Mutating a nanobody against a DUF3892 protein

The target was a DUF3892 domain-containing protein from Nannocystis pusilla.

Target sequence: MTTEFWISHVDHETRTDGSKGGIERVCAWKHDVAARKLTDKKSYTRAQVVALLQAIDLGTRARLNVFYTTTLNETTSTWDRGAEVVLTRDGKYITTTPTDTTRDNLDELPKCDC

Starting nanobody: QVQLVESGGGLVQPGGSLRLSCAASGFTFRYYIMGWFRQDPGKEREFVAALSPTGVRTAYADSVKGRFTISRDNAKNTLYLQMNNPKPEDTAVYYCARTSHLSVIRDPKDYDYWGQGTQVTVSS

In silico complex, binder last:
Amino acid sequence: MTTEFWISHVDHETRTDGSKGGIERVCAWKHDVAARKLTDKKSYTRAQVVALLQAIDLGTRARLNVFYTTTLNETTSTWDRGAEVVLTRDGKYITTTPTDTTRDNLDELPKCDC
Amino acid sequence: QVQLVESGGGLVQPGGSLRLSCAASGFTFRYYIMGWFRQDPGKEREFVAALSPTGVRTAYADSVKGRFTISRDNAKNTLYLQMNNPKPEDTAVYYCARTSHLSVIRDPKDYDYWGQGTQVTVSS
Repeated sequence: MTTEFWISHVDHETRTDGSKGGIERVCAWKHDVAARKLTDKKSYTRAQVVALLQAIDLGTRARLNVFYTTTLNETTSTWDRGAEVVLTRDGKYITTTPTDTTRDNLDELPKCDC
Repeated sequence: QVQLVESGGGLVQPGGSLRLSCAASGFTFRYYIMGWFRQDPGKEREFVAALSPTGVRTAYADSVKGRFTISRDNAKNTLYLQMNNPKPEDTAVYYCARTSHLSVIRDPKDYDYWGQGTQVTVSS
């Protein structure tokens, strides 16, 4: 069974010139699909997320983990699932396909609170 | 460190009113569903009310509907329970609790942090 995580917050590296670097850490919930709940909000380093995205079942070769973005919808008071988070081509960073909504843009998520 | 601190308990006459407060710290309050529970000595904690992160969605135990109102002030990181027309059976220790669930939920096992409680006594 694939474990589903929802990233609600990110922290970026700060480059030496003060500009925003790559994502160094995320805060993610575990989504229990059957129970319809988000649990176990934890902080993960980029390296930990990369390792989880690369993990496969050795027998089936299926991916063991999937990550999505999420944001709190202020109108409905619900956590909305956003875009799937994937590895960059070099396998060292994480990204999403940018859209017009902040929910779907990993880099635009608020700073970690955990 | 997550902290929830209840206040506002005390003695109230039937038909009167009382407002409980829960001050939250150590987490981003507005992101979480919050609930109120109560407990009589020797019994399990009983669901009273729950409120979605922005206050739009609520759930109440049948025994308190129409009498109690749950609310929150996200700017002050405070959860409230307005207790109108209390009855002697509302006498209990009242607890504030936090859950990470996607929807309001009633089972105390699904709440991950709890306050120390505040006593409410409704005189006969």

Both chains are numbered sequentially, without an antibody numbering scheme. The site on the target comprised strand residues H9, W29, H31, R36 to T39, L72, N73 and S77 to W79, helix residue A35, and loop residues K41, E74 to T76 and D113. All structures and outcomes were computed, and none was tested in the laboratory.

1. The first mutant combined T54->S in the nanobody's CDR2 loop with H101->Y in CDR3. The starting design had no reliable placement on the target, so neither old residue had known partners. Predicted binding was reduced. The mutant could not be placed reliably either, leaving no contacts to explain the result.

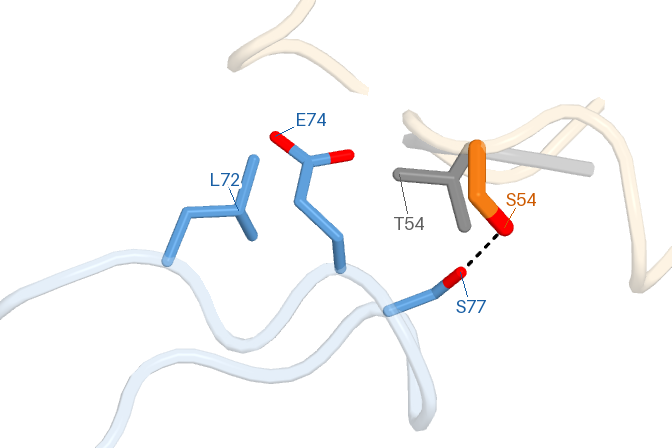
T54->S is shown with target L72, E74 and S77, with the old side chain gray, the new one orange and target residues blue. The close-ups each come from a single predicted structure, whose polar contacts are dashed; the discussion ignores those that don't recur across predictions.

2. P53->A replaced a rigid CDR2 proline, whose contacts were also unknown, with a small alanine. The mutation was computed to be unfavorable. The binding mode remained uncertain, but freeing the backbone was apparently not useful in itself.

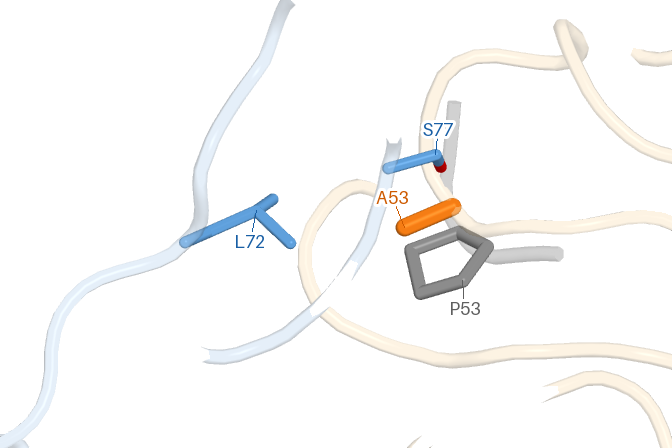
P53->A is shown with target L72 and S77.

3. H101->Y was next made alone, again with no contacts assigned to the histidine. It was expected to hurt. No dependable complex emerged to show why, although the tyrosine may also have accounted for the first mutant's loss.

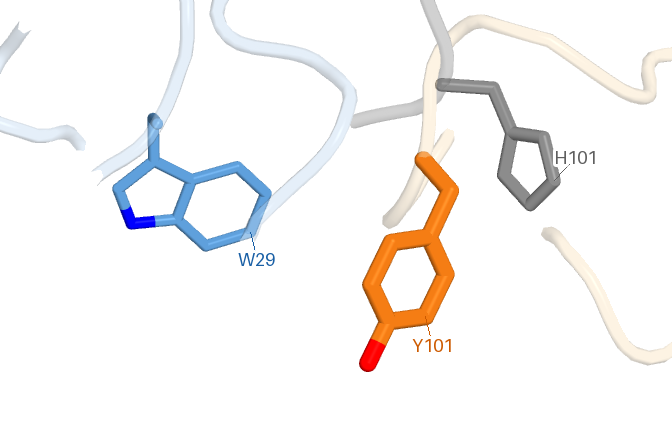
H101->Y is shown with target W29, the old binder superimposed on the new pose.

4. P53->M exchanged the proline, its partners still undefined, for a long, flexible, nonpolar side chain. The result was a large predicted gain, and this became the best design so far. The nanobody now took a definite position, with M53 against target L72 and T78 and its backbone hydrogen-bonded to target S77. Methionine probably reached a nonpolar surface that proline and alanine were too short to cover.

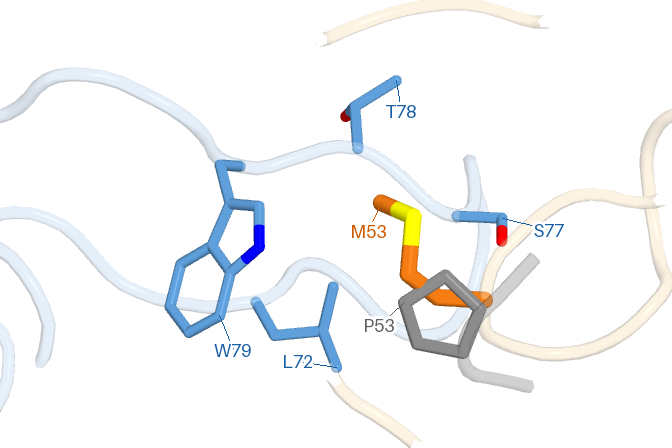
P53->M is shown with target L72, S77, T78 and W79.

5. M53->S was paired with L102->Q in CDR3. M53 had covered target L72 and T78, while L102 lay against target R36, L38 and W79 and shared a backbone hydrogen bond with R36. Predicted binding was greatly reduced. The complex became uncertain, plausibly because two hydrophobic contacts had turned polar, though their separate costs were unknown.

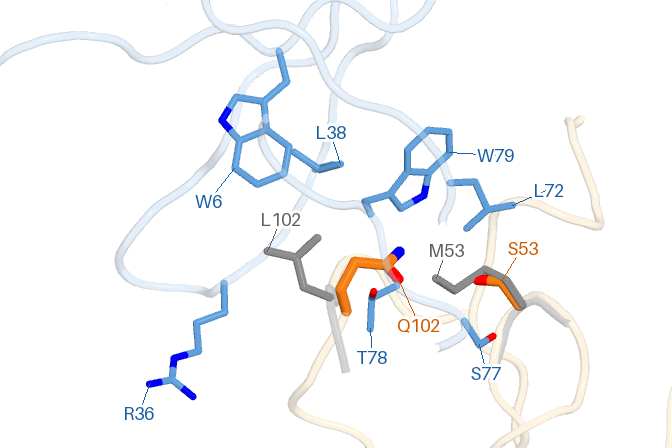
M53->S and L102->Q are overlaid on the earlier pose, among target residues including R36, L38, L72, T78 and W79.

6. Y31->K in CDR1 accompanied R57->Y in CDR2. Y31 had touched target H9, W29 and W79, with hydrogen bonds to H9, D113 and, through its backbone, W79. R57 had hydrogen-bonded to the backbone of target T76. The pair was computed to be strongly unfavorable. No reliable placement remained. Lost hydrogen bonds, or a lysine repelled by target K41, could have contributed.

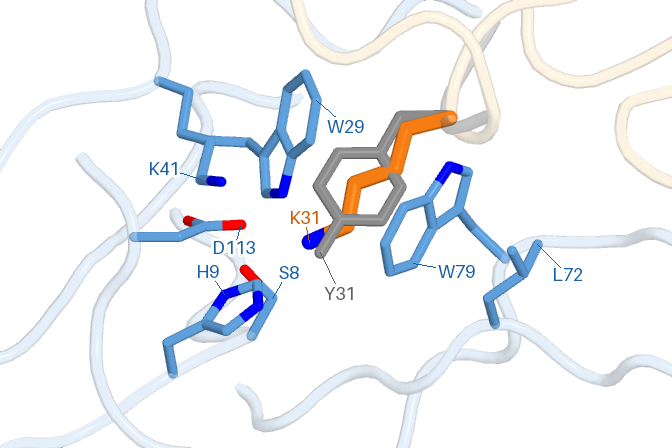
Y31->K is overlaid on the earlier pose, near target H9, W29, K41, W79 and D113.

7. R30->N and T54->I were made together. R30 in CDR1 had only grazed target L72, whereas T54 rested against target E74 and S77 and hydrogen-bonded to both. A large predicted loss followed, and the binding mode was no longer clear. Isoleucine keeps threonine's branched shape without its hydroxyl and may have sacrificed bonds for little return, but R30->N could also have been responsible.

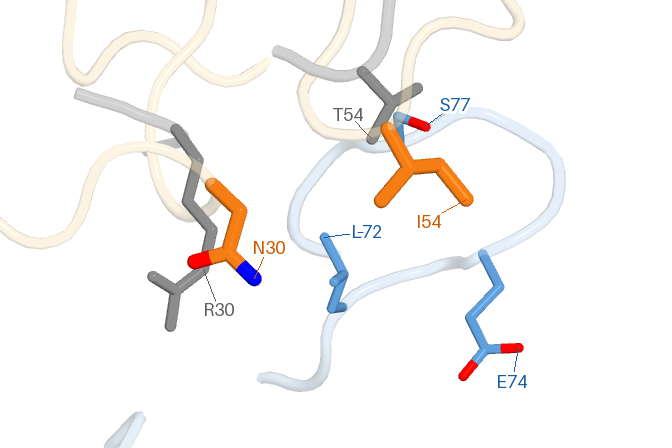
T54->I and R30->N are shown with target L72, E74 and S77.

8. L102->F and D110->I altered two CDR3 positions. L102 had contacted target R36, L38 and W79, and the D110 backbone had hydrogen-bonded to target K37. The combination was expected to hurt badly. The new contacts could not be assigned. Phenylalanine may have been too bulky for the leucine's space, or removing an acid beside target K37 may have been costly.

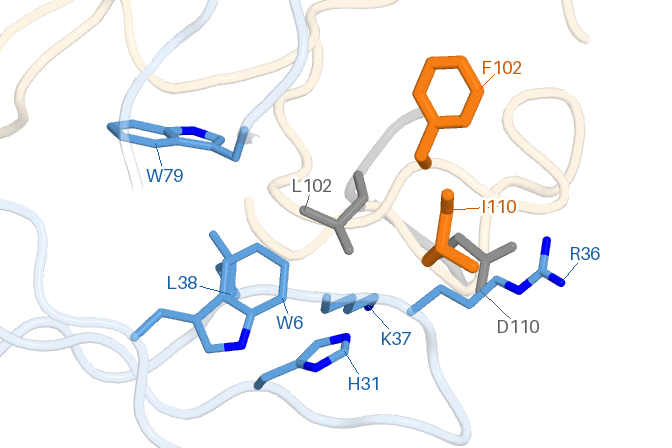
L102->F and D110->I are overlaid on the earlier pose, near target R36, K37, L38 and W79.

9. T54->F was combined with S103->D in CDR3. T54 had hydrogen-bonded to target E74 and S77, while S103 had no consistent partner. Predicted binding was improved, and both mutations were carried forward. F54 gave up the hydroxyl's bonds but kept the backbone bond to target S77 and lay across target L72, E74 and S77. Binder V56 settled against target T76 and S77, and binder M53 traded its backbone bond to S77 for packing. D103 just reached target R36. Broader nonpolar contact, charge attraction or both could explain the gain.

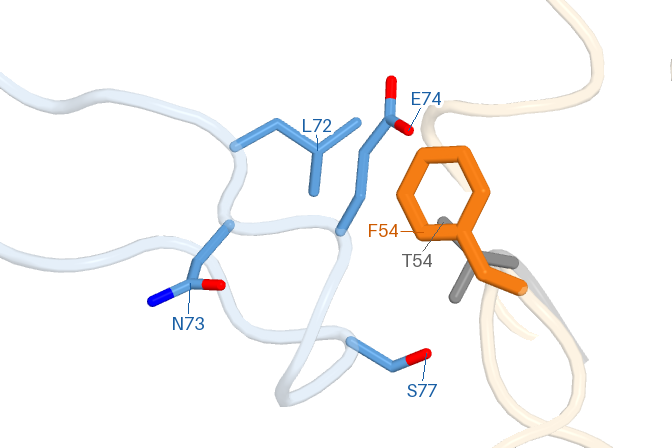
T54->F is shown with target L72, N73, E74 and S77.

10. Y31->T shortened a residue that touched target H9, L72 and W79 and hydrogen-bonded to H9, W79 and D113. Predicted binding was sharply reduced. T31 still met target L72 and W79 but made none of those bonds, and it seemingly offered nothing in their place.

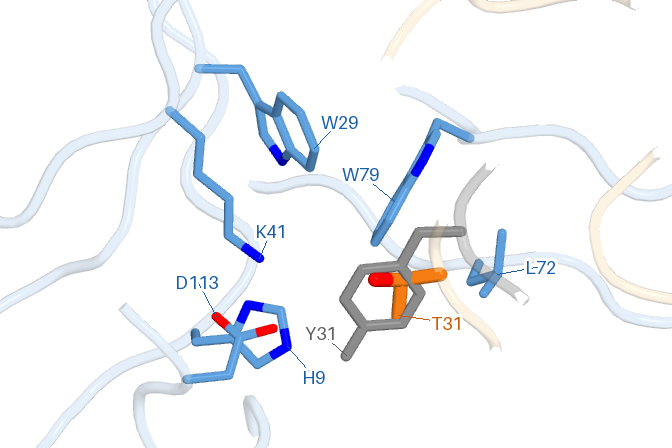
Y31->T is shown with target H9, W29, K41, L72, W79 and D113.

11. G55->S added a small polar side chain where CDR2 only brushed target S77. Predicted binding was essentially unchanged, and glycine was retained. Serine made the same marginal contact, which suggested that it had found no useful new partner.

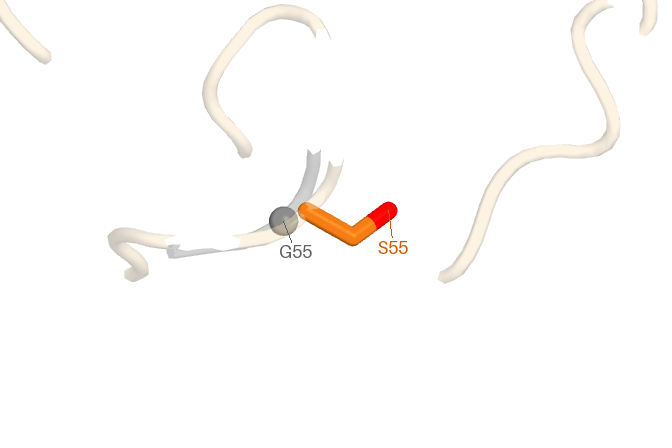
G55->S is shown, with no target residue near enough to draw.

12. F54->W enlarged the ring that lay against target L72, E74 and S77. This was computed to be highly unfavorable. The nanobody lost its defined position, so the space that accepted phenylalanine was probably too small, or the wrong shape, for tryptophan.

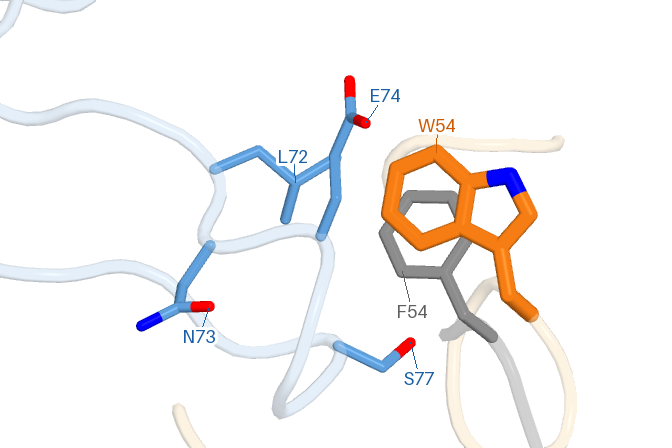
F54->W is shown with target L72, N73, E74 and S77.

13. M53->P and F54->T restored the starting CDR2, replacing residues that together covered target L72, E74, S77 and T78. The predicted loss against the best design so far was large. T54 recovered its hydrogen bonds, and binder D103 formed a salt bridge with target R36. However, P53 missed target T78, T54 missed target L72, and binder V56 and R57 lost packing against target T76 and S77, respectively. Close packing along CDR2 appeared to matter more than the added polar bonds.

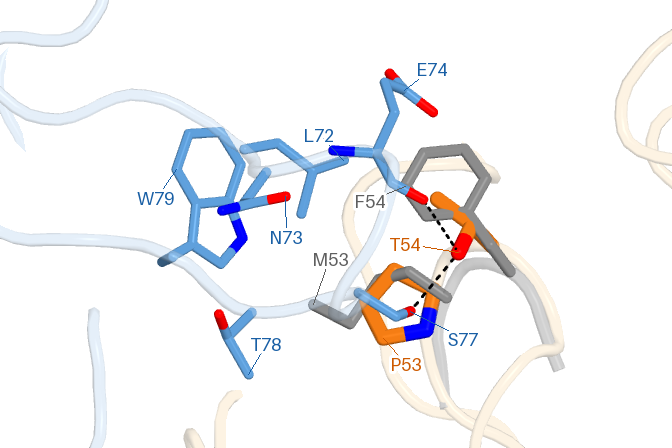
M53->P and F54->T are shown with target L72 to E74 and S77 to W79.

14. G55->A added a methyl group to the residue skimming target S77. It was expected to hurt. Alanine kept the same faint contact, so the contacts did not explain the loss. Because serine had been tolerated, a strict need for glycine was unlikely.

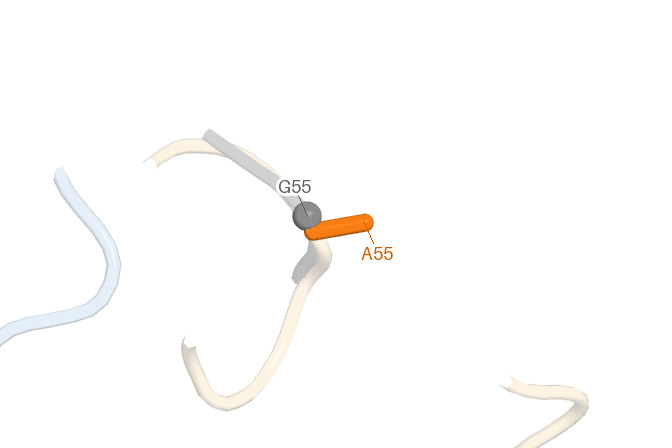
G55->A is shown, with no target residue within drawing range.

15. K109->R and D110->T changed adjacent CDR3 residues. K109 had lightly contacted target K37, with which D110 now formed a salt bridge. Predicted binding was much reduced. The mutant had no trustworthy placement. Removal of the salt bridge was a plausible cause, although neither mutation was tested alone.

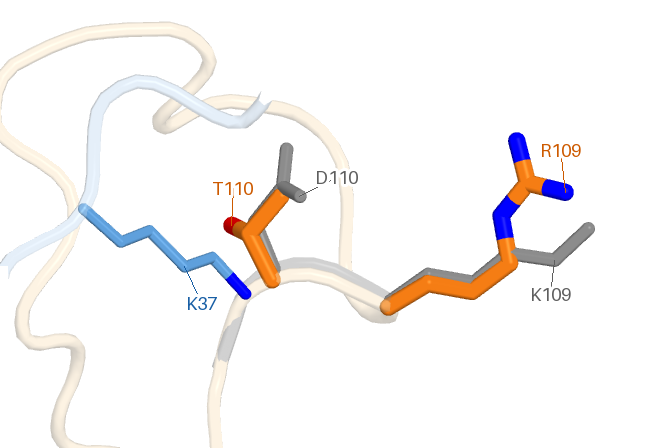
K109->R and D110->T are overlaid on the earlier pose beside target K37.

16. Y32->F in CDR1 and S52->G in CDR2 each removed a hydroxyl. Y32 had leaned on target W29, and S52 had hydrogen-bonded to target S77. Together they gave a large predicted loss. The complex was too uncertain to inspect, but glycine could not have kept the serine's side-chain bond and may have loosened CDR2. A role for the tyrosine hydroxyl could not be excluded.

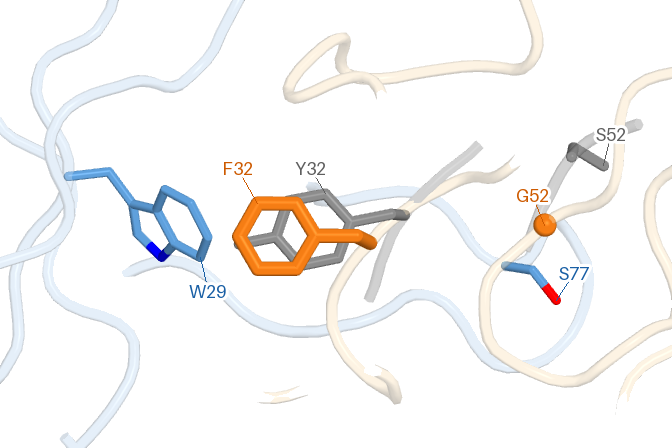
Y32->F and S52->G are shown with target W29 and S77.

17. I105->V came with K109->E, both in CDR3. I105 had no lasting target contact, and K109 sat at the fringe of target K37. The pair was computed to be favorable and was kept. V105 likewise lacked a partner and E109 only grazed target K37, so direct contacts gave no explanation. Reversing the charge may have turned repulsion into attraction, though the valine's share was unknown.

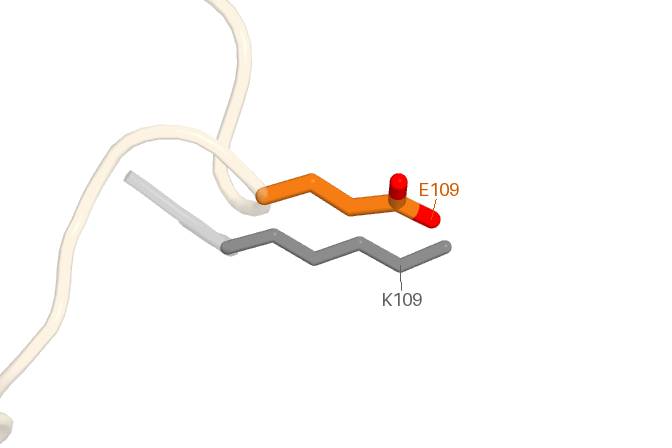
K109->E is shown, with no target residue close enough to include.

18. Y31->E put an acid in place of a ring that contacted target H9, W29, L72, W79 and D113 and hydrogen-bonded to H9, W79 and D113. Predicted binding was improved, and the mutation was kept. E31 lost those bonds but stayed against target W29 and W79 and formed a salt bridge with target K41, while binder T28 gained a hydrogen bond to target D113. These interactions probably outweighed both the lost bonds and the like charge of nearby D113. Neither threonine nor lysine could have supplied that salt bridge.

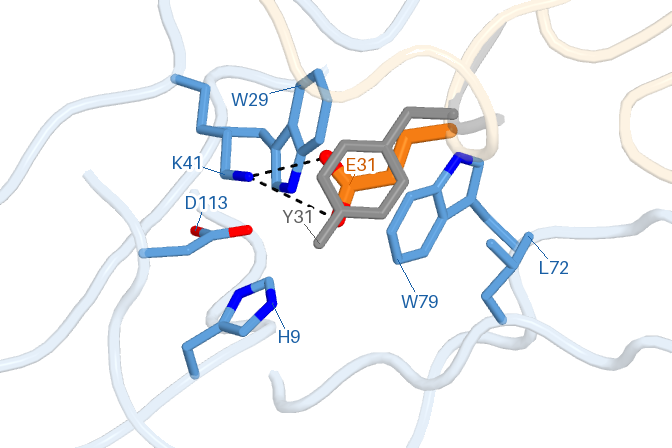
Y31->E is shown with target H9, W29, K41, L72, W79 and D113.

The best design overall carried Y31->E, P53->M, T54->F, S103->D, I105->V and K109->E. Its predicted binding was greatly improved over the start, and its interface was modelled with confidence.

Final nanobody: QVQLVESGGGLVQPGGSLRLSCAASGFTFREYIMGWFRQDPGKEREFVAALSMFGVRTAYADSVKGRFTISRDNAKNTLYLQMNNPKPEDTAVYYCARTSHLDVVRDPEDYDYWGQGTQVTVSS

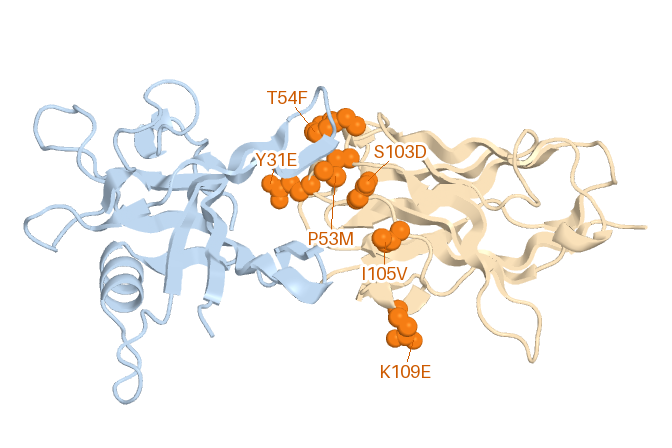
The final complex is shown with the target pale blue, the binder pale orange and side chains that differ from the start as orange spheres.

The predictions favored a binder whose CDR2 covered target L72, E74, S77 and T78 with nonpolar side chains. Methionine at binder position 53 had the clearest support, and phenylalanine suited position 54, although it arrived together with D103. Around them, binder S52, V56 and R57 held target T76 and S77. In CDR1, glutamate was preferred at position 31, where it paired with target K41, while binder Y32 met target W29 and binder T28 bonded to target D113.

In CDR3, binder S100, H101 and L102 hydrogen-bonded to the target backbone at L38, A35 and R36, and the leucine also reached target W79. Acids at binder positions 103, 109 and 110 appeared to suit the basic target residues R36 and K37, though that evidence came only from double mutants.

The predictions disfavored proline or alanine at binder position 53, tryptophan at 54, alanine at 55, threonine at 31 and, in the starting design, tyrosine at 101. Every pair of mutations that disturbed binder R30, Y32, S52, R57, L102 or D110 gave a large predicted loss, so those residues appeared safest left in place.